Side-chain changes in a minibinder for Cu-Zn superoxide dismutase

The starting design was a 72-residue minibinder, modelled with its first and third helices lying against strands and loops of its target, Cu-Zn superoxide dismutase. All structures and outcomes described here were computed rather than measured.

Target sequence: MESGKSTVKAVAVISSADNNVRGSLHFLQHPNGVTHVKGTIFGLKPGLHGFHIHALGDTTNGCNSTGPHFNPLKKDHGAPSDTERHAGDLGNIVAGSDGVAAVSISDRQIPLSGQHSILGRAVVVHADPDDLGKGGHELSKTTGNAGGRIGCGIIGLQSSV

Starting design: GERDKKLEAEFFKYIRYAFASGNPEEFVQTQMFRALVKLRKDLMKPRAFARMMRRFMRYYEAERAERARAAQ

Here is the predicted structure of the unmutated complex.
């Protein structure tokens, strides 16, 4: 019997309308409050892709129905390391020359329990780089000017074993 | 070539954003930084990649020195 600890696991299966972008992500919330996100996404153009938690796990219109970045504290878009960021602002992932991104992120603003839980929401991969709120574009402080949503998945509970 | 210039420009643009958002020493130890470098190593001509990395090292060392002095 595991004393006092609640390790929560979640998973998201990434898909796209044309089946080119695909993959899976695993989320593990450590008792110290850090959530680890690990997995692999395929079919990406080499380079940087914006990577965010969106508010709604609604894929009834593909990735377009997932709503805005998850932003319960009503802040501006920023980098994961900024104090001024959306909770869902996980920055970029990088696809190598083979079109594959190995995702390994640790973050304290994407819990799997409590009022700001990301369970039931969506993870979304974007066509273009997230400028981390620094690009000087009218969209820099909202979406990071990251372009279209080219892949997404609903974040659901996974067995702890 | 033209692809090399685009890859280098994107690299330094992102580095400037990342350094503005946090600690350069921490960022260069991240998987993100390693992936950015590997992508350039894989796609750029070797001499262009080497030149970019020499420019990066000079930029990085200058940023570290400036921040160390400002913290006195």
């Amino acid at each position: 019997m595991e004393s006092g600890k609640s390790t929560v696991k979640a998973v998201a299966v990434i898909s796209s309308a044309d089946n080119n972008v695909r993959g899976s992500l695993h989320f593990l919330q450590h008792p110290n409050g850090v959530t680890h996100v690990k997995g692999t996404i395929f079919g990406l153009k080499p380079g940087l892709h914006g990577f965010h938690i969106h508010a709604l796990g609604d894929t009834t219109n593909g990735c377009n129905s997932t709503g805005p970045h998850f932003n319960p504290l009503k802040k501006d878009h920023g980098a994961p390391s900024d104090t001024e960021r959306h909770a869902g602002d996980l920055g970029n992932i990088v696809a190598g020359s083979d079109g594959v991104a190995a995702v390994s992120i640790s973050d304290r603003q994407i819990p799997l329990s409590g009022q700001h839980s990301i369970l039931g929401r969506a993870v979304v991969v974007h066509a273009d780089p997230d400028d981390l709120g620094k690009g000087g574009h009218e969209l820099s402080k909202t979406t990071g000017n990251a372009g279209g949503r080219i892949g997404c998945g609903i974040i659901g509970l996974q067995s702890s074993v | 070539g033209e692809r090399d210039k685009k890859l280098e420009a994107e690299f330094f643009k992102y580095i400037r954003y990342a350094f503005a958002s946090g600690n350069p020493e921490e960022f260069v130890q991240t998987q993100m930084f390693r992936a950015l470098v590997k992508l350039r190593k894989d796609l750029m001509k070797p001499r262009a990649f080497a030149r970019m990395m020499r420019r990066f090292m000079r930029y990085y060392e200058a940023e570290r020195a400036e921040r160390a002095r400002a913290a006195q």

On the binder's first helix, Tyr14 rested against target Leu48 and Leu132, and Tyr17 against target Asp131, Lys134 and Gly135. Binder Ser21 made a backbone hydrogen bond to target Ser81 and also hydrogen-bonded to Lys134. On the third helix, Gln31 hydrogen-bonded to target Ser104, while binder Met32, Ala35 and Leu36 gathered around target Val94. Farther along, binder Leu39 met target Pro46 and Gly96, and binder Leu43 met target Ser97.

Each round changed the current lead, the best binder so far, and was judged against it.

In round 1, L39A was worth a look, because it was predicted to impair binding. Leucine had reached target Pro46 and Gly96, and with alanine the binder could not be placed reliably. A methyl group was probably too short to cover that patch, and the change was dropped.

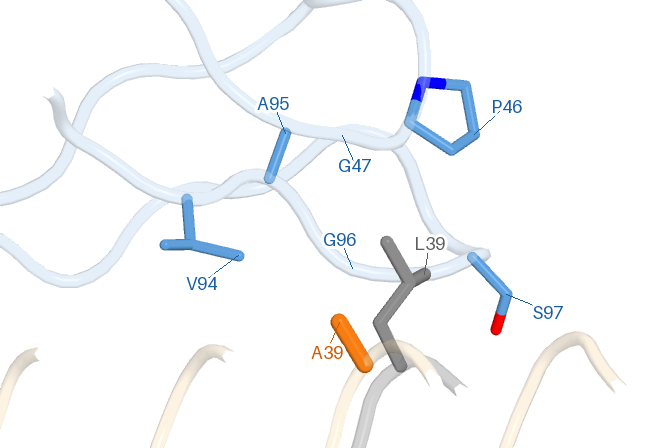
L39A near target Pro46 and Gly96, with the old side chain gray, the new one orange and target residues blue. Dashes in these pictures mark polar contacts in a single prediction; a bond that most other predictions lack is treated as absent in the text.

In round 2, E10V with S21N was likely a large setback. Binder Glu10 had only grazed target Pro129, whereas Ser21 had hydrogen-bonded to target Ser81 and Lys134. The larger asparagine may have fitted those loops poorly, but there was no dependable pose, and neither change was isolated or kept.

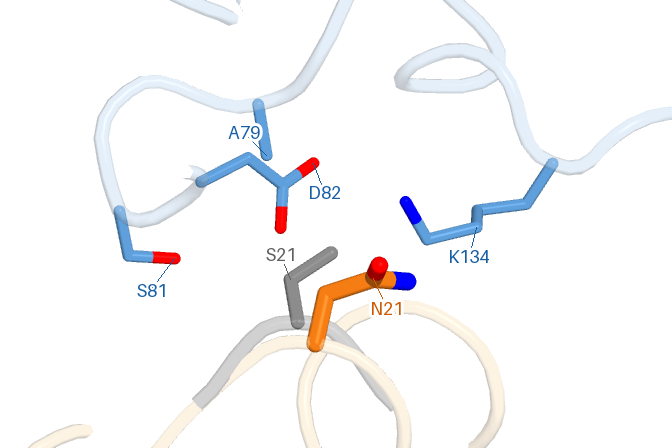
S21N, overlaid on the earlier pose, near target Ser81 and Lys134.

Round 3 brought M32V, and predicted affinity fell far below the current lead's. The flexible methionine had lain across target Asn92, Ile93 and Val94. Valine is shorter and less suited to a helix, either of which might explain why this discarded variant found no clear placement.

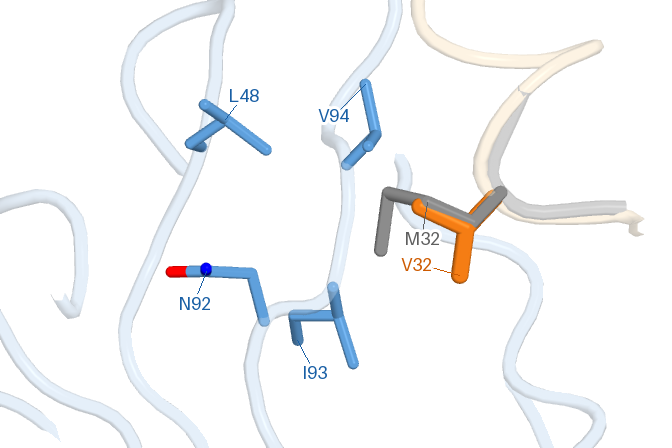
M32V, overlaid on the earlier pose, near target Asn92, Ile93 and Val94.

Round 4 tried L39V: a worse binder by prediction, and not kept. Its pose was uncertain. Valine preserved the hydrophobic character but, like alanine, shortened the side chain, suggesting that reach toward target Pro46 and Gly96 mattered.

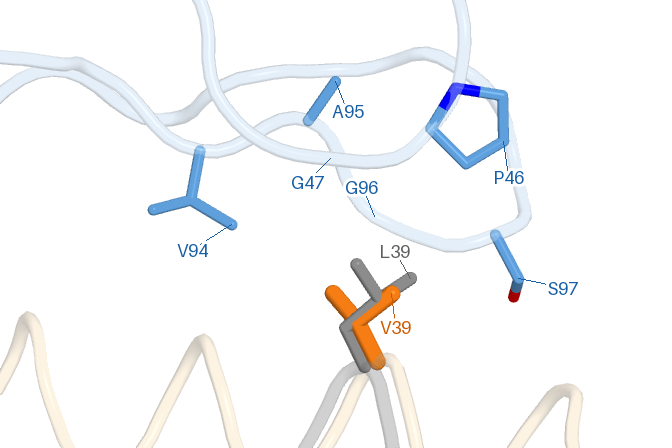
L39V near target Pro46, Gly96 and Ser97.

With Q31H and A35M in place in round 5, the modelled binder appeared to underperform the current lead. Histidine may have lost glutamine's hydrogen bond to target Ser104, or methionine may have crowded target Val94 where alanine had fitted. No reliable structure separated these possibilities, and both changes were dropped.

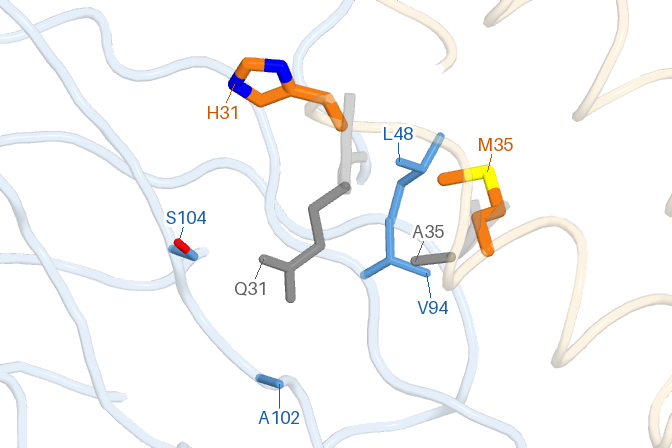
Q31H and A35M, overlaid on the earlier pose, near target Val94 and Ser104.

In round 6, L36E with D42A merited attention, because the pair greatly impaired predicted binding. Binder Leu36 had sat against target Leu48 and Val94, while Asp42 merely brushed target Ser97. Burying a charge against hydrophobic side chains is costly, making glutamate the likelier cause, though the pose was unresolved. The lead stayed as it was.

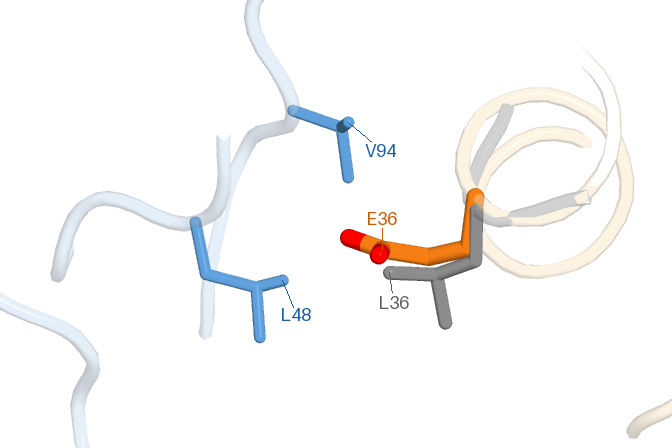
L36E, overlaid on the earlier pose, near target Leu48 and Val94.

In round 7, A20V with L39F was likely a major step back. Binder Ala20 had lightly touched target Lys134, and Leu39 had fitted against target Pro46 and Gly96. Added bulk at either site could have kept the helices from settling. No convincing pose emerged, and the pair was set aside.

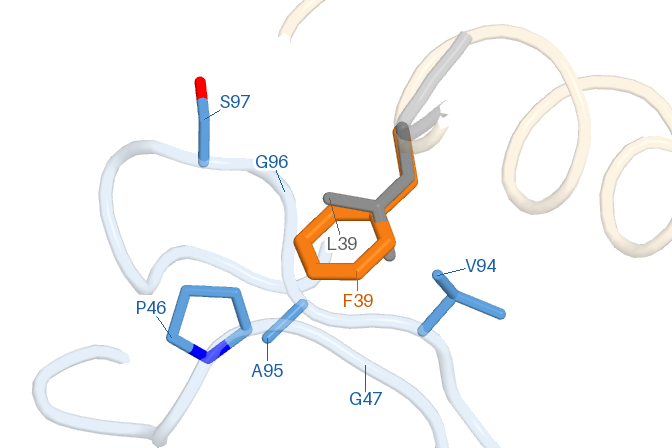
L39F, overlaid on the earlier pose, near target Pro46 and Gly96.

Round 8 introduced S21E, and computed affinity was lowered. Glutamate might seem a partner for target Lys134, to which serine had hydrogen-bonded, but target Asp82 also lay nearby. Repulsion or size may have counted against it, though the placement was too uncertain to tell. Serine stayed.

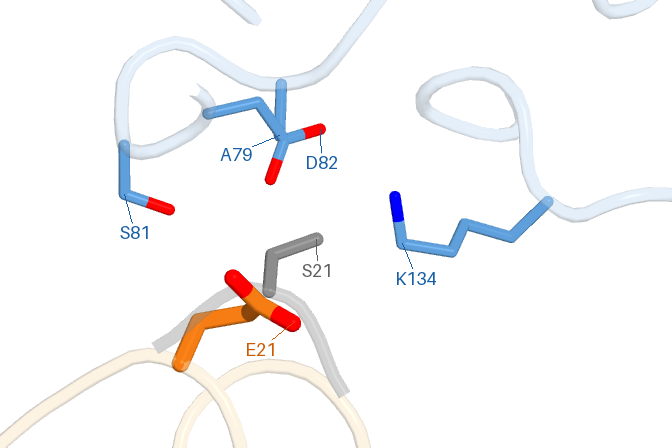
S21E near target Ser81, Asp82 and Lys134.

Round 9 paired E10A with Q31I: a much worse binder in the predictions, and not retained. Isoleucine could not make glutamine's hydrogen bond to target Ser104, and alanine removed a charge near target Pro129. Without a trustworthy pose, the cause remained open.

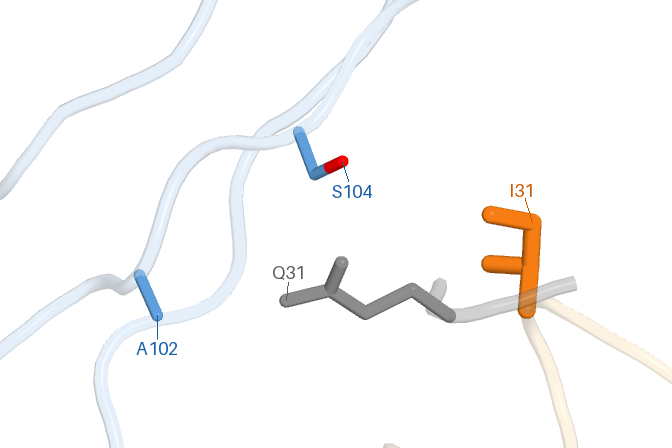
Q31I, overlaid on the earlier pose, near target Ala102 and Ser104.

With Y17W in place in round 10, the binder was predicted to outbind the current lead, and it replaced it. Tryptophan lay against target Asp131, Lys134 and Gly135, just as tyrosine had, while binder Ser21 lost its hydrogen bond to Lys134. The broader ring perhaps covered this loop more fully, although the contacts alone did not explain the gain.

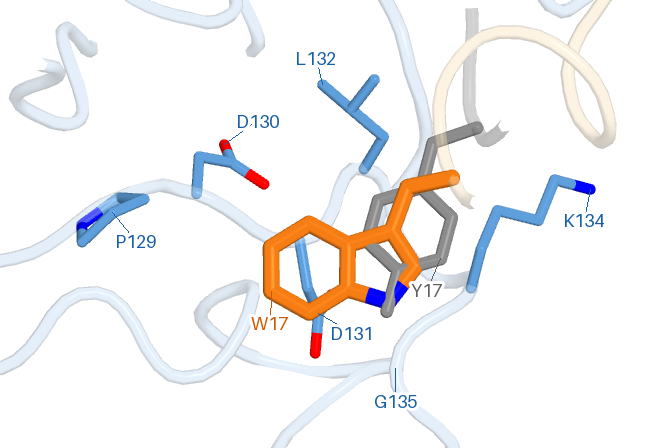
Y17W near target Asp131, Lys134 and Gly135.

In round 11, S21A with L36I was worth a look, because the pair improved predicted binding. Binder Ser21 had by then only skimmed the target loops, whereas Ala21 made a backbone hydrogen bond to target Ser81, which needs no side-chain hydroxyl. Binder Leu36 had been resting on target Leu48 alone, and Ile36 engaged Val94 as well. Either adjustment could have helped, and both joined Trp17 in the current lead.

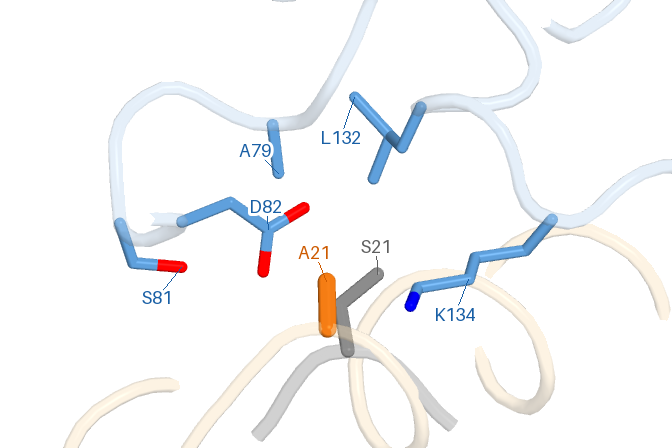
S21A near target Ser81, Leu132 and Lys134.

In round 12, A20Y with M32E was likely a severe setback. Binder Tyr20 leaned on target Lys134 as alanine had. Binder Met32 had covered target Leu48, Asn92, Ile93 and Val94, but Glu32 made only glancing contact there. Binder Tyr14 gained a hydrogen bond to target Asn92, which apparently did not offset the lost packing or the bulk at position 20. The variant was dropped.

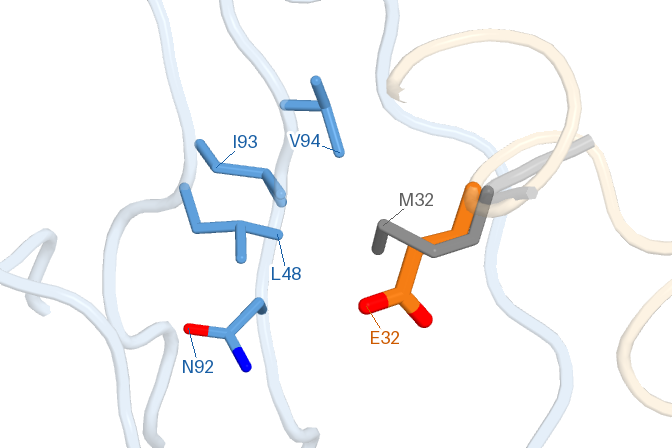
M32E near target Leu48, Asn92, Ile93 and Val94.

Round 13 combined A21E and L39F, and expected affinity fell steeply. The changes put a charged side chain near target Ser81 and a large ring near target Pro46 and Gly96, and the binder's position became uncertain. Both had appeared in unfavorable variants before, so either might have contributed. Neither was kept.

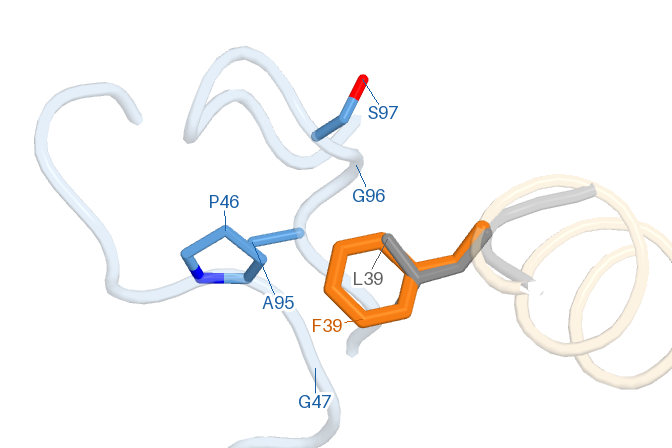
L39F, overlaid on the earlier pose, near target Pro46, Gly96 and Ser97.

Round 14 tried M32R with D42G: a far worse binder as computed, with no settled pose. Arginine's long, positive side chain may have suited target Leu48 and Val94 less well than methionine. Glycine replaced only a faint contact with target Ser97, but could have loosened the binder's helix. The lead was unchanged.

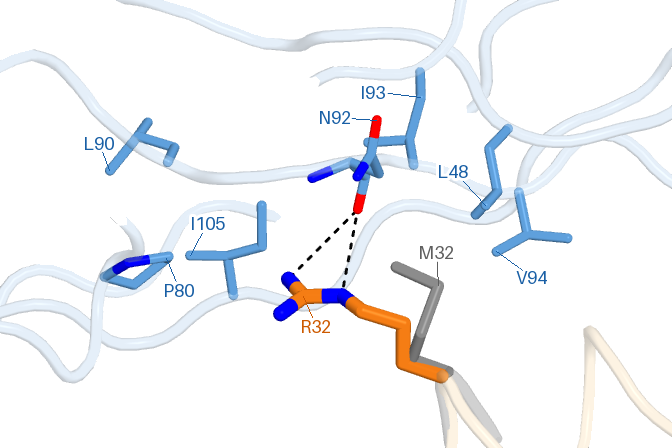
M32R near target Leu48, Asn92 and Val94.

With W17V and I36F in place in round 15, the modelled binder appeared to fall far short of the current lead. Valine removed the ring that had covered the target's Lys134 loop, and phenylalanine may have overfilled the space beside target Leu48 and Val94. No reliable pose showed which mattered more, and both were discarded.

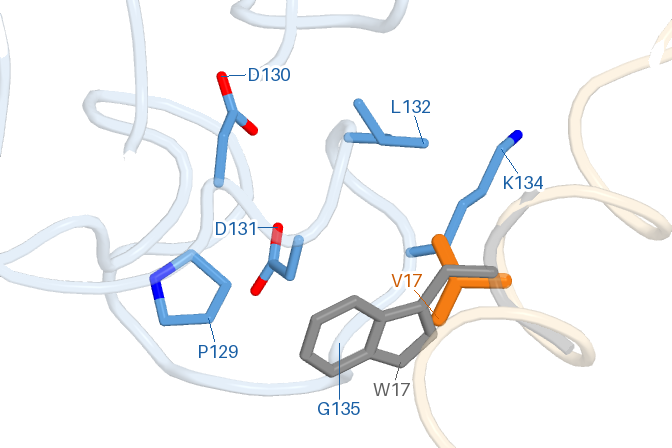
W17V, overlaid on the earlier pose, near target Asp131, Lys134 and Gly135.

In round 16, N23S with M32E merited attention, because the pair improved predicted binding and gave a new lead. Binder position 23, in a loop, had no consistent target contact before or after. Binder Glu32 retained only target Leu48 among methionine's partners, while binder Tyr14 gained both packing and a hydrogen bond with target Asn92. That bond had also appeared in round 12, so replacing methionine may have opened Asn92 to the tyrosine. The opposite outcomes suggested that the accompanying changes mattered, but M32E was never tried alone.

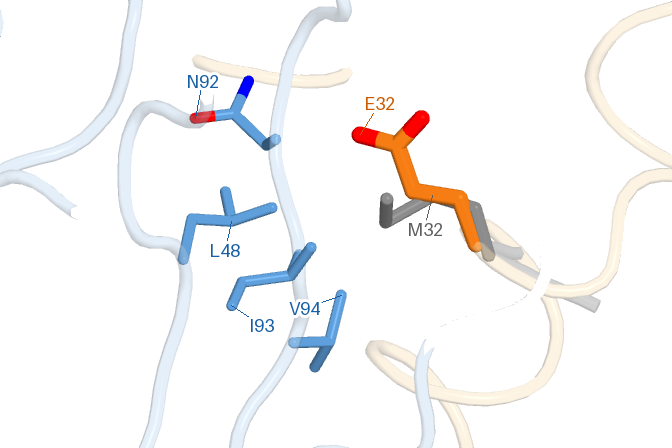
M32E near target Leu48, Asn92, Ile93 and Val94.

The round 16 design was the best overall, carrying Y17W, S21A, N23S, M32E and L36I. It was predicted to bind far better than the start, with a confidently modelled interface.

Final design: GERDKKLEAEFFKYIRWAFAAGSPEEFVQTQEFRAIVKLRKDLMKPRAFARMMRRFMRYYEAERAERARAAQ

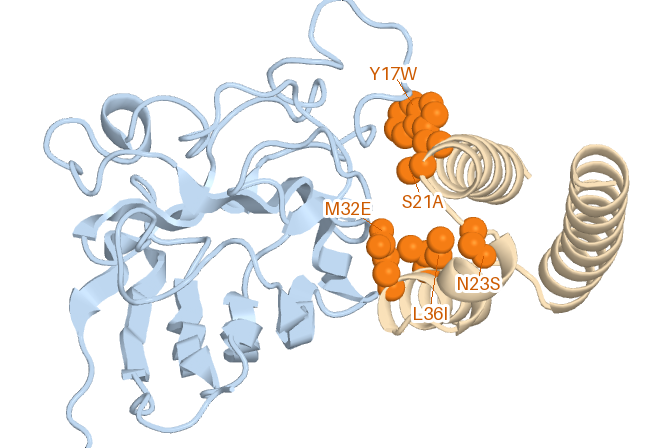
The whole final complex, with the target pale blue, the binder pale orange and side chains that differ from the start as orange spheres.

Against this target, the predictions favored aromatic residues on the binder's first helix: Tyr14 bridging target Leu48, Asn92 and Leu132, and Trp17 covering target Asp131, Lys134 and Gly135. Tryptophan was the only gain isolated by a single change. Alanines at binder positions 20 and 21 sat against target Lys134, and every variant that enlarged either position fared worse, though only S21E was tested alone.

On the third helix, the predictions favored an aliphatic face: Ala35 against target Val94, Ile36 against Leu48 and Val94, Leu39 against Pro46, Gly96 and Ser97, and Leu43 against Ser97. Binder position 32 accepted methionine, or glutamate alongside Ser23. The clearest things to avoid were valine at 32, glutamate at 21 and a shorter side chain at 39. Paired changes argued more tentatively against valine at 17, replacing Gln31, arginine at 32, glutamate at 36, and phenylalanine at 36 or 39.